Student: The target is Pseudomonas antitoxin HicB: MYQYPLDLHREPTGVWLSCPDIPEMSASGDTLPEALSEALDGMESALSLYVDQRRKIPQASVVPGHELLMRLPALTVAKIMLWNSLLEEGVSRAELARRLGCTRQVVDRLVDFLHASKIEQVERALAELGRRITLSIERTA
The starting minibinder is: MSRRYRWRLVRIRVFAKDGGKRRVLELIFRNKETGEEVPVEITYPAGKMKREELMKAIDEAQEEVEAQ

Predicted structure:
């Protein structure tokens, strides 16, 4: 599950958000909507640290009844899964590049949370690691 | 990761400034010995920072906190 619970902290000058699963992530604003509008950038910046430090990205905790959840874009989730799959399989980015027939820089961009990749490229990379993305759409109302 | 660094980056906080026209990246460093936390702020135009810019900003902030 990649809907991350967020903790809301209220202060006299505004609010800030933290993520218990990703302690490096924070976002703030004068109001909750403003802080939420910054949350994706905060998360993707924090996740970039995990790649730089070669750390596995934790899955989102399931906290029943938790009111504030951050739902990540599908591309972001796919990149998390690609990064974690590389670590789980012990496959370097250079080795993945060899399997894909591309440069190391192309693979670096596929796990770069601050780069807009095409989802099909991430899917092809996952397939080399024995993974396949499945999607479902649900009605929200 | 250098064993000579006394400070470690522990949090990145993002928020808007100037009514959303600018964004702030607040890099929070913790002293490994004392647990004290200090921020280094980087302001940039609205939009997404590239990874190279983020990592350069982190490197520069790391050196700044070590010099104090």
Where do they meet?

Tutor: The binder's first strand pairs with target E24, S26 and S28, while its helix lies against target S45, S48, L49, D52 and L114. All structures and outcomes here come from prediction, not experiment. Each mutant is compared with the parent, the best design so far.

Student: Take V10K with R13Y. Binder V10 grazes target P23 and E24; R13 rests on target S26 and A27. Is this mutant predicted to bind more strongly?

Tutor: No, far more weakly, with no reliable placement. Either replacement might disturb the pairing strand.

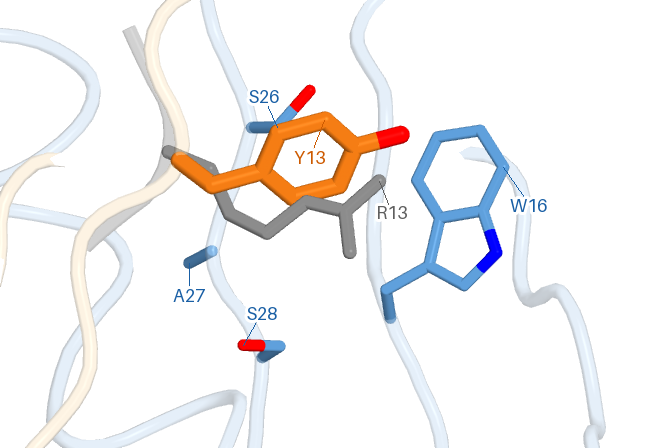
R13Y near target S26, A27 and S28, with the old side chain gray, the new orange and the target blue. Only one of the repeated predictions is pictured each time, with dashes for its possible hydrogen bonds; the text goes by what most predictions agree on, which may be fewer bonds.

Student: Next, R11H, I12N and A16Y. R11 touches target E24 and S26. I12 pairs its backbone with both and contacts target S45 and L49. A16 brushes target E38. Is modelled binding less or more avid?

Tutor: Much less avid, and the pose is uncertain. Polar asparagine may suit I12's hydrophobic contact poorly, though it isn't tested alone.

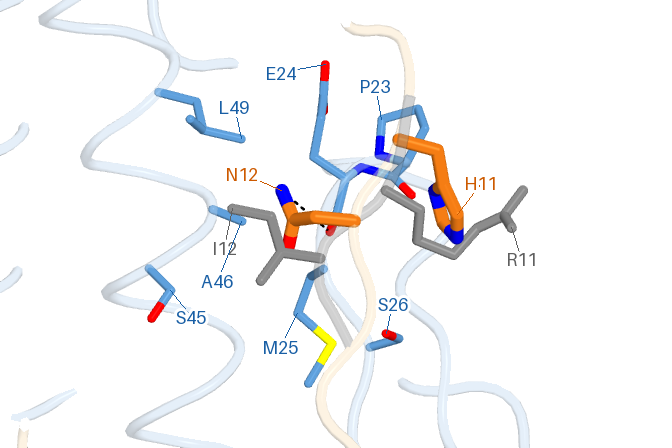
I12N and R11H near target E24, S26, S45 and L49.

Student: I12G and R13E alter those same strand contacts, and K50M replaces a residue skimming target L114. Is this a stronger predicted partner?

Tutor: No, a far weaker one, without a dependable pose. Glycine removes a side chain and glutamate adds negative charge near an acidic surface; either could hurt.

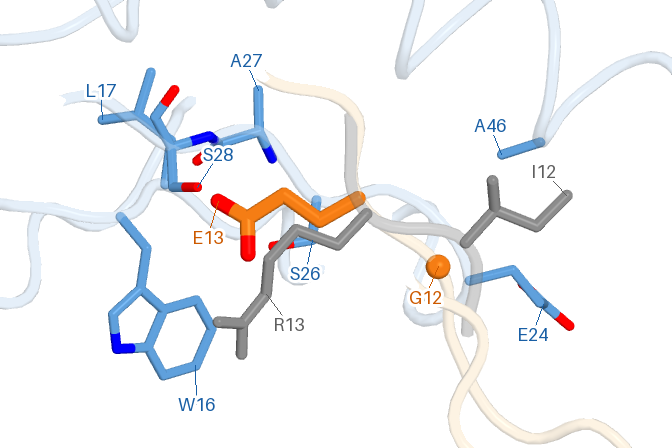
I12G and R13E, overlaid on the parent's pose, near target E24, S26 and A27.

Student: R13S changes the residue on target S26 and A27, and M49F one just reaching target L114. Do they reduce predicted affinity?

Tutor: Yes. S13 keeps only target S26, and F49 merely grazes target S45 and L114. Serine's shorter reach may contribute.

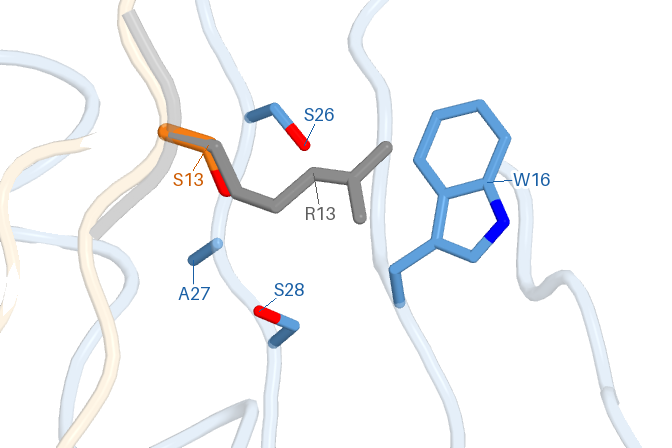
R13S near target S26, A27 and S28.

Student: After M49I alone, at that light contact with target L114, is computed binding lower or higher?

Tutor: Higher, so this becomes the parent. I49 still only brushes L114, while binder R13 adds target S28. Perhaps the branched side chain steadies its loop; the contacts explain little.

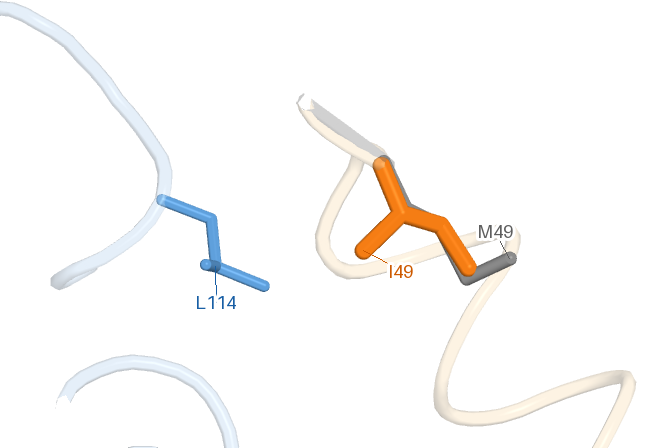
M49I beside target L114.

Student: Now I12V, I49F and M55A. I12 lies on target S45 and L49, I49 near target L114, and M55 on target S48 and D52. Is this a stronger binder in the prediction?

Tutor: No, much weaker, with no trustworthy pose. Trimming two interface side chains may leave gaps, but F49 could also contribute.

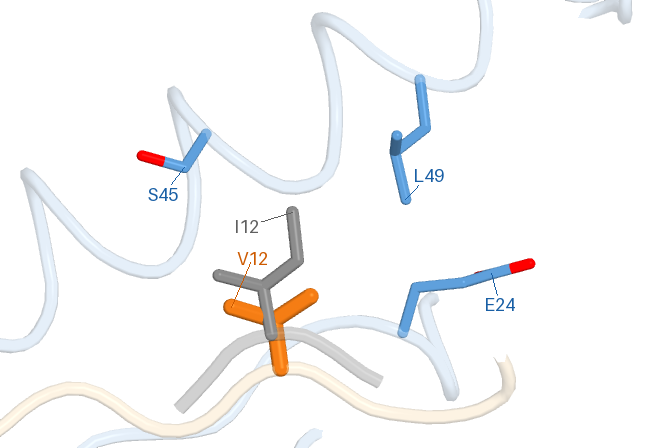
I12V, overlaid on the parent's pose, near target E24, S45 and L49.

Student: Consider F15L and L54A. F15 contacts target S28, and L54 target S45 and L114. Should we expect less or more avid binding?

Tutor: Far less avid, and the placement is unresolved. Both replacements shrink hydrophobic side chains, plausibly loosening the fit.

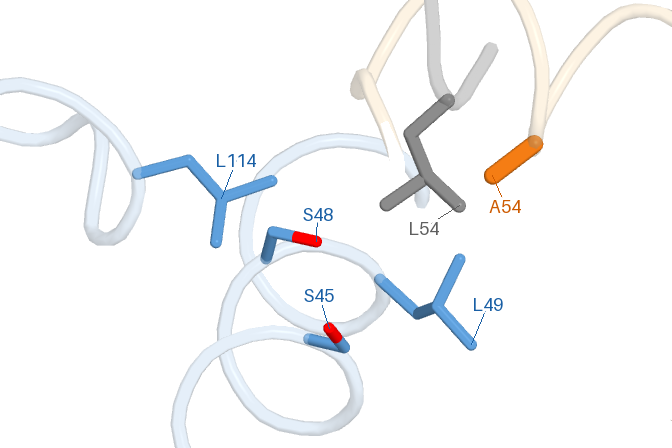
L54A near target S45 and L114.

Student: Binder A16 hardly reaches target E38. Does A16I give the target a stronger predicted partner?

Tutor: No, a weaker one. I16 meets target E34 and E38, while binder R13 loses target A27 and S28. Hydrophobic bulk against acidic residues may displace the strand, so a new contact need not help.

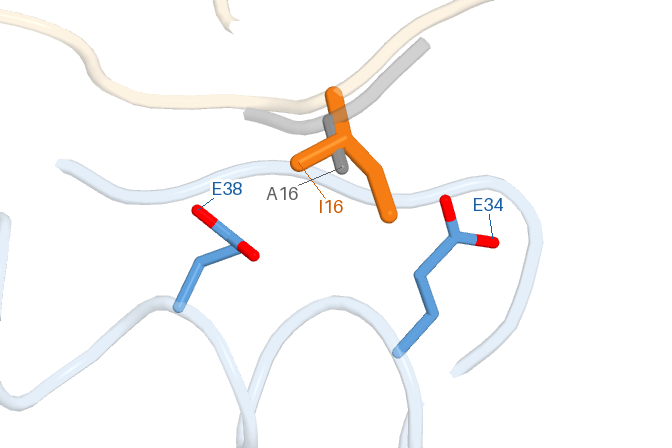
A16I near target E34 and E38.

Student: Binder R22 has no consistent target contact. Does R22Y reduce computed affinity?

Tutor: No, it leaves it about the same. Y22 makes no lasting contact either, which probably explains why. The parent keeps R22.

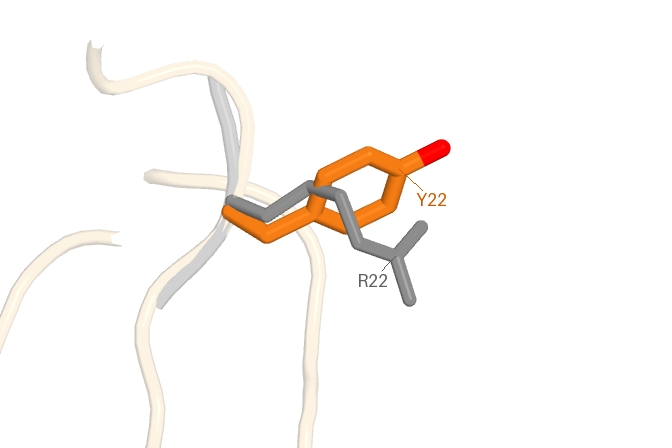
R22Y, with no target residue close enough to show.

Student: R13 now spans target S26, A27 and S28. Is predicted binding lower or higher after R13S alone?

Tutor: Lower. S13 retains only S26. Binder R23 settles against target D41, but I12 loses target L49 and V14 loses target D41. Arginine's long side chain apparently helps seat the whole strand.

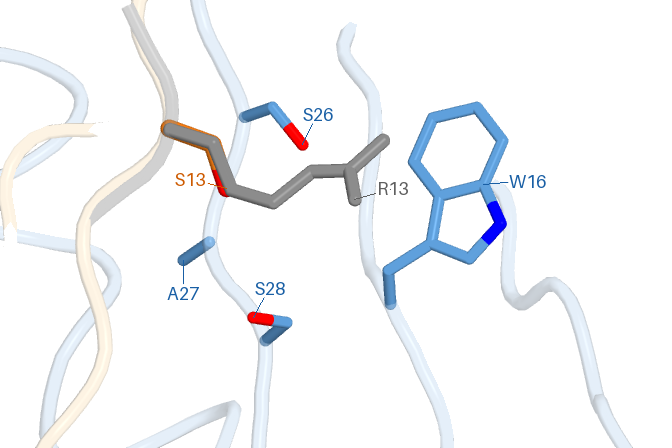
R13S near target S26, A27 and S28.

Student: What about N31H with M55F? N31 is off the interface, and M55 touches target S48 and D52. Is the modelled binder stronger?

Tutor: Yes, and both enter the parent. F55 keeps those contacts and adds target L49, while H31 stays clear. The ring probably covers that leucine better, although N31H could contribute indirectly.

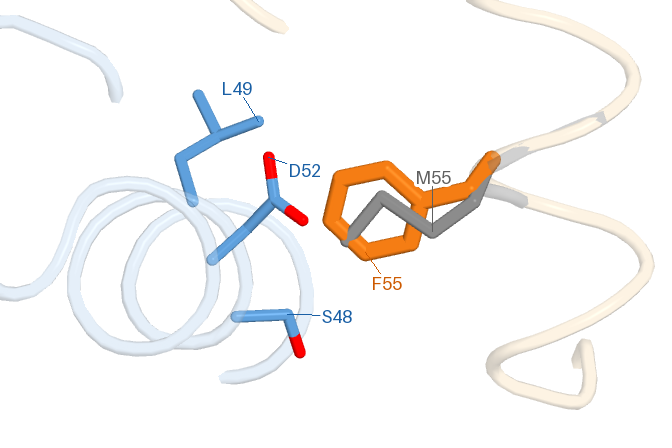
M55F near target S48, L49 and D52.

Student: W7T, Y44L and G47P all replace residues lacking steady target contacts. Is binding expected to be less or more avid?

Tutor: More avid, so all three carry forward. They remain off the interface, but binder R13 now hydrogen-bonds to target S28, and I49 nestles against target D41 and L114. Binder R11 loses target E24, and K48 loses target L114 and its salt bridge to target E44. Proline might stiffen the loop, but no replacement can be credited individually.

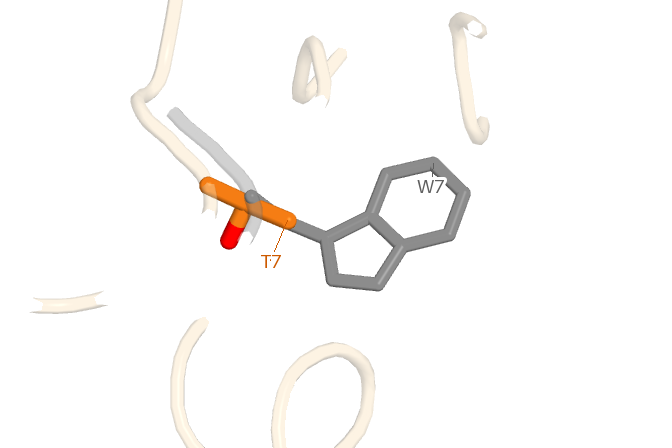
W7T, with no target residue close enough to show.

Student: Next come V10M, I12H and F55G. V10 skims target P23 and E24, while I12 and F55 both contact target L49 and its helix. Is this a stronger computed partner?

Tutor: No, a far weaker one, with no convincing pose. A polar ring at 12 and no side chain at 55 may strip the hydrophobic cover from L49.

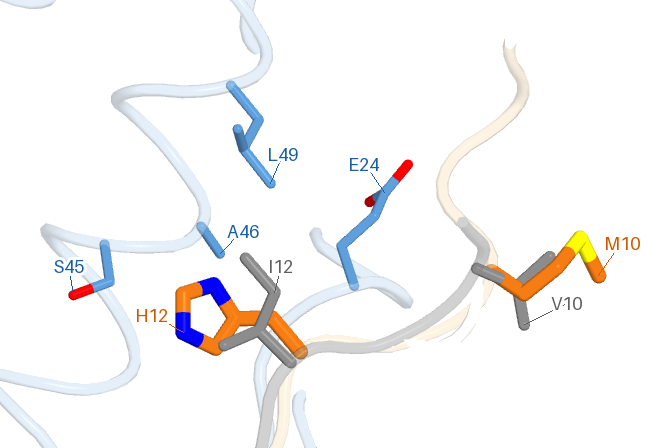
I12H and V10M near target E24, S45 and L49.

Student: And L9Y, F55L and I58L? L9 rests on target L49, I58 grazes it, and F55 spans target S48, L49 and D52. Do they reduce modelled affinity?

Tutor: Yes, greatly. L55 keeps only D52. Binder Y9, L54 and L58 all touch target L49, and Y9 reaches target E24. Along the strand, I12 gains a backbone hydrogen bond to target S26, but R11 trades S26 for E24, and R13 loses target A27 and S28. The new contacts seemingly cannot offset the missing ring and altered strand fit.

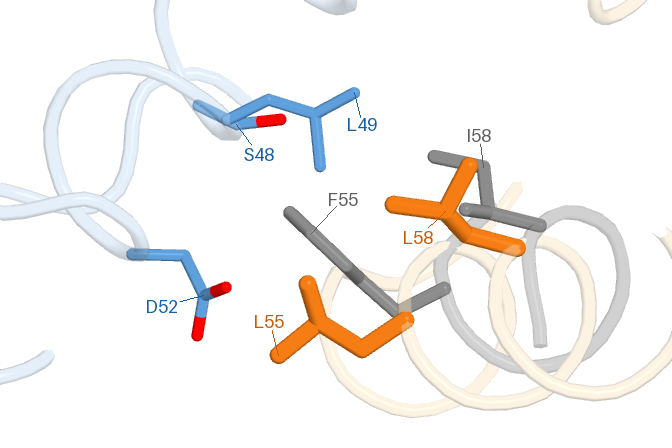
F55L and I58L near target S48, L49 and D52.

Student: Binder R23 forms salt bridges with target E38 and D41, and I49 contacts target D41 and L114. After R23H with I49M, is predicted binding lower or higher?

Tutor: Much lower. H23 scarcely reaches those acids, M49 only brushes target S45 and L114, and binder R13 trades target A27 for W16. Shorter, mostly neutral histidine is probably a poor substitute for arginine, but this mutant also undoes the favorable M49I.

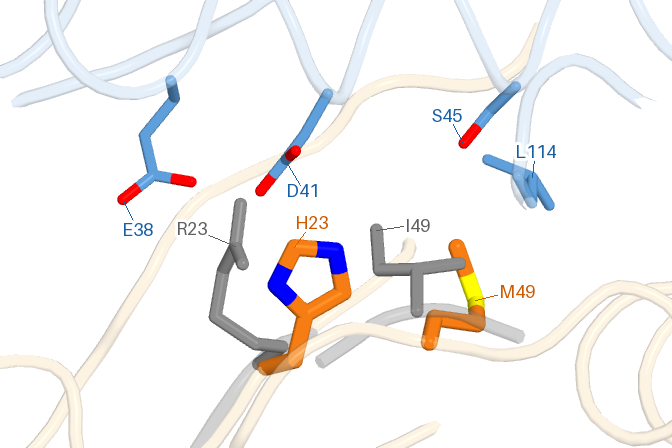
R23H and I49M near target E38, D41, S45 and L114.

Student: Take D18G with F55L. D18 has no stable target contact; F55 covers target S48, L49 and D52. Is this predicted to be a stronger binder?

Tutor: No, weaker. G18 stays clear, and L55 again keeps only D52. Binder K48 hydrogen-bonds to target L114's backbone and R13 reaches target W16, but R13 loses target A27 and its hydrogen bond to S28, and I12 loses target L49. Leucine seems too small here, though glycine may matter too.

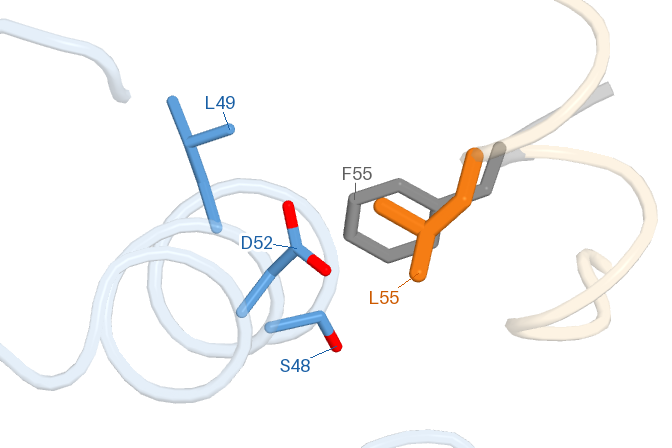
F55L near target S48, L49 and D52.

Student: Which design comes out best?

Tutor: The one carrying W7T, N31H, Y44L, G47P, M49I and M55F, with a confidently modelled interface and far better predicted binding than the start: MSRRYRTRLVRIRVFAKDGGKRRVLELIFRHKETGEEVPVEITLPAPKIKREELFKAIDEAQEEVEAQ

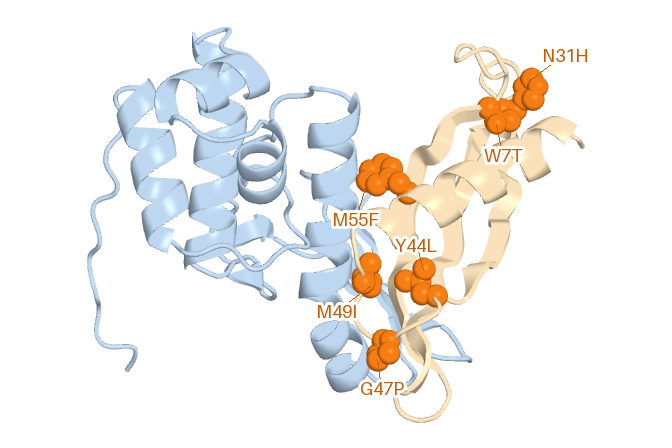
The final complex, target pale blue and binder pale orange, with side chains that differ from the start as orange spheres.

Student: What does this target want from a binder?

Tutor: The predictions favor a strand whose I12 and V14 pair their backbones with target E24, S26 and S28, with a long arginine at 13 lying across that stretch. They favor hydrophobic cover for target S45, L49 and L114 from binder L9, I12, I49, L54 and an aromatic F55. Positive charges complete the interface: binder R23 meets target E38 and D41, and R51 meets target D52.

They disfavor serine at 13, isoleucine at 16, and methionine rather than isoleucine at 49. Smaller or polar residues at 12, smaller ones at 54 and 55, and histidine at 23 also look best avoided, though that evidence comes only from combined replacements.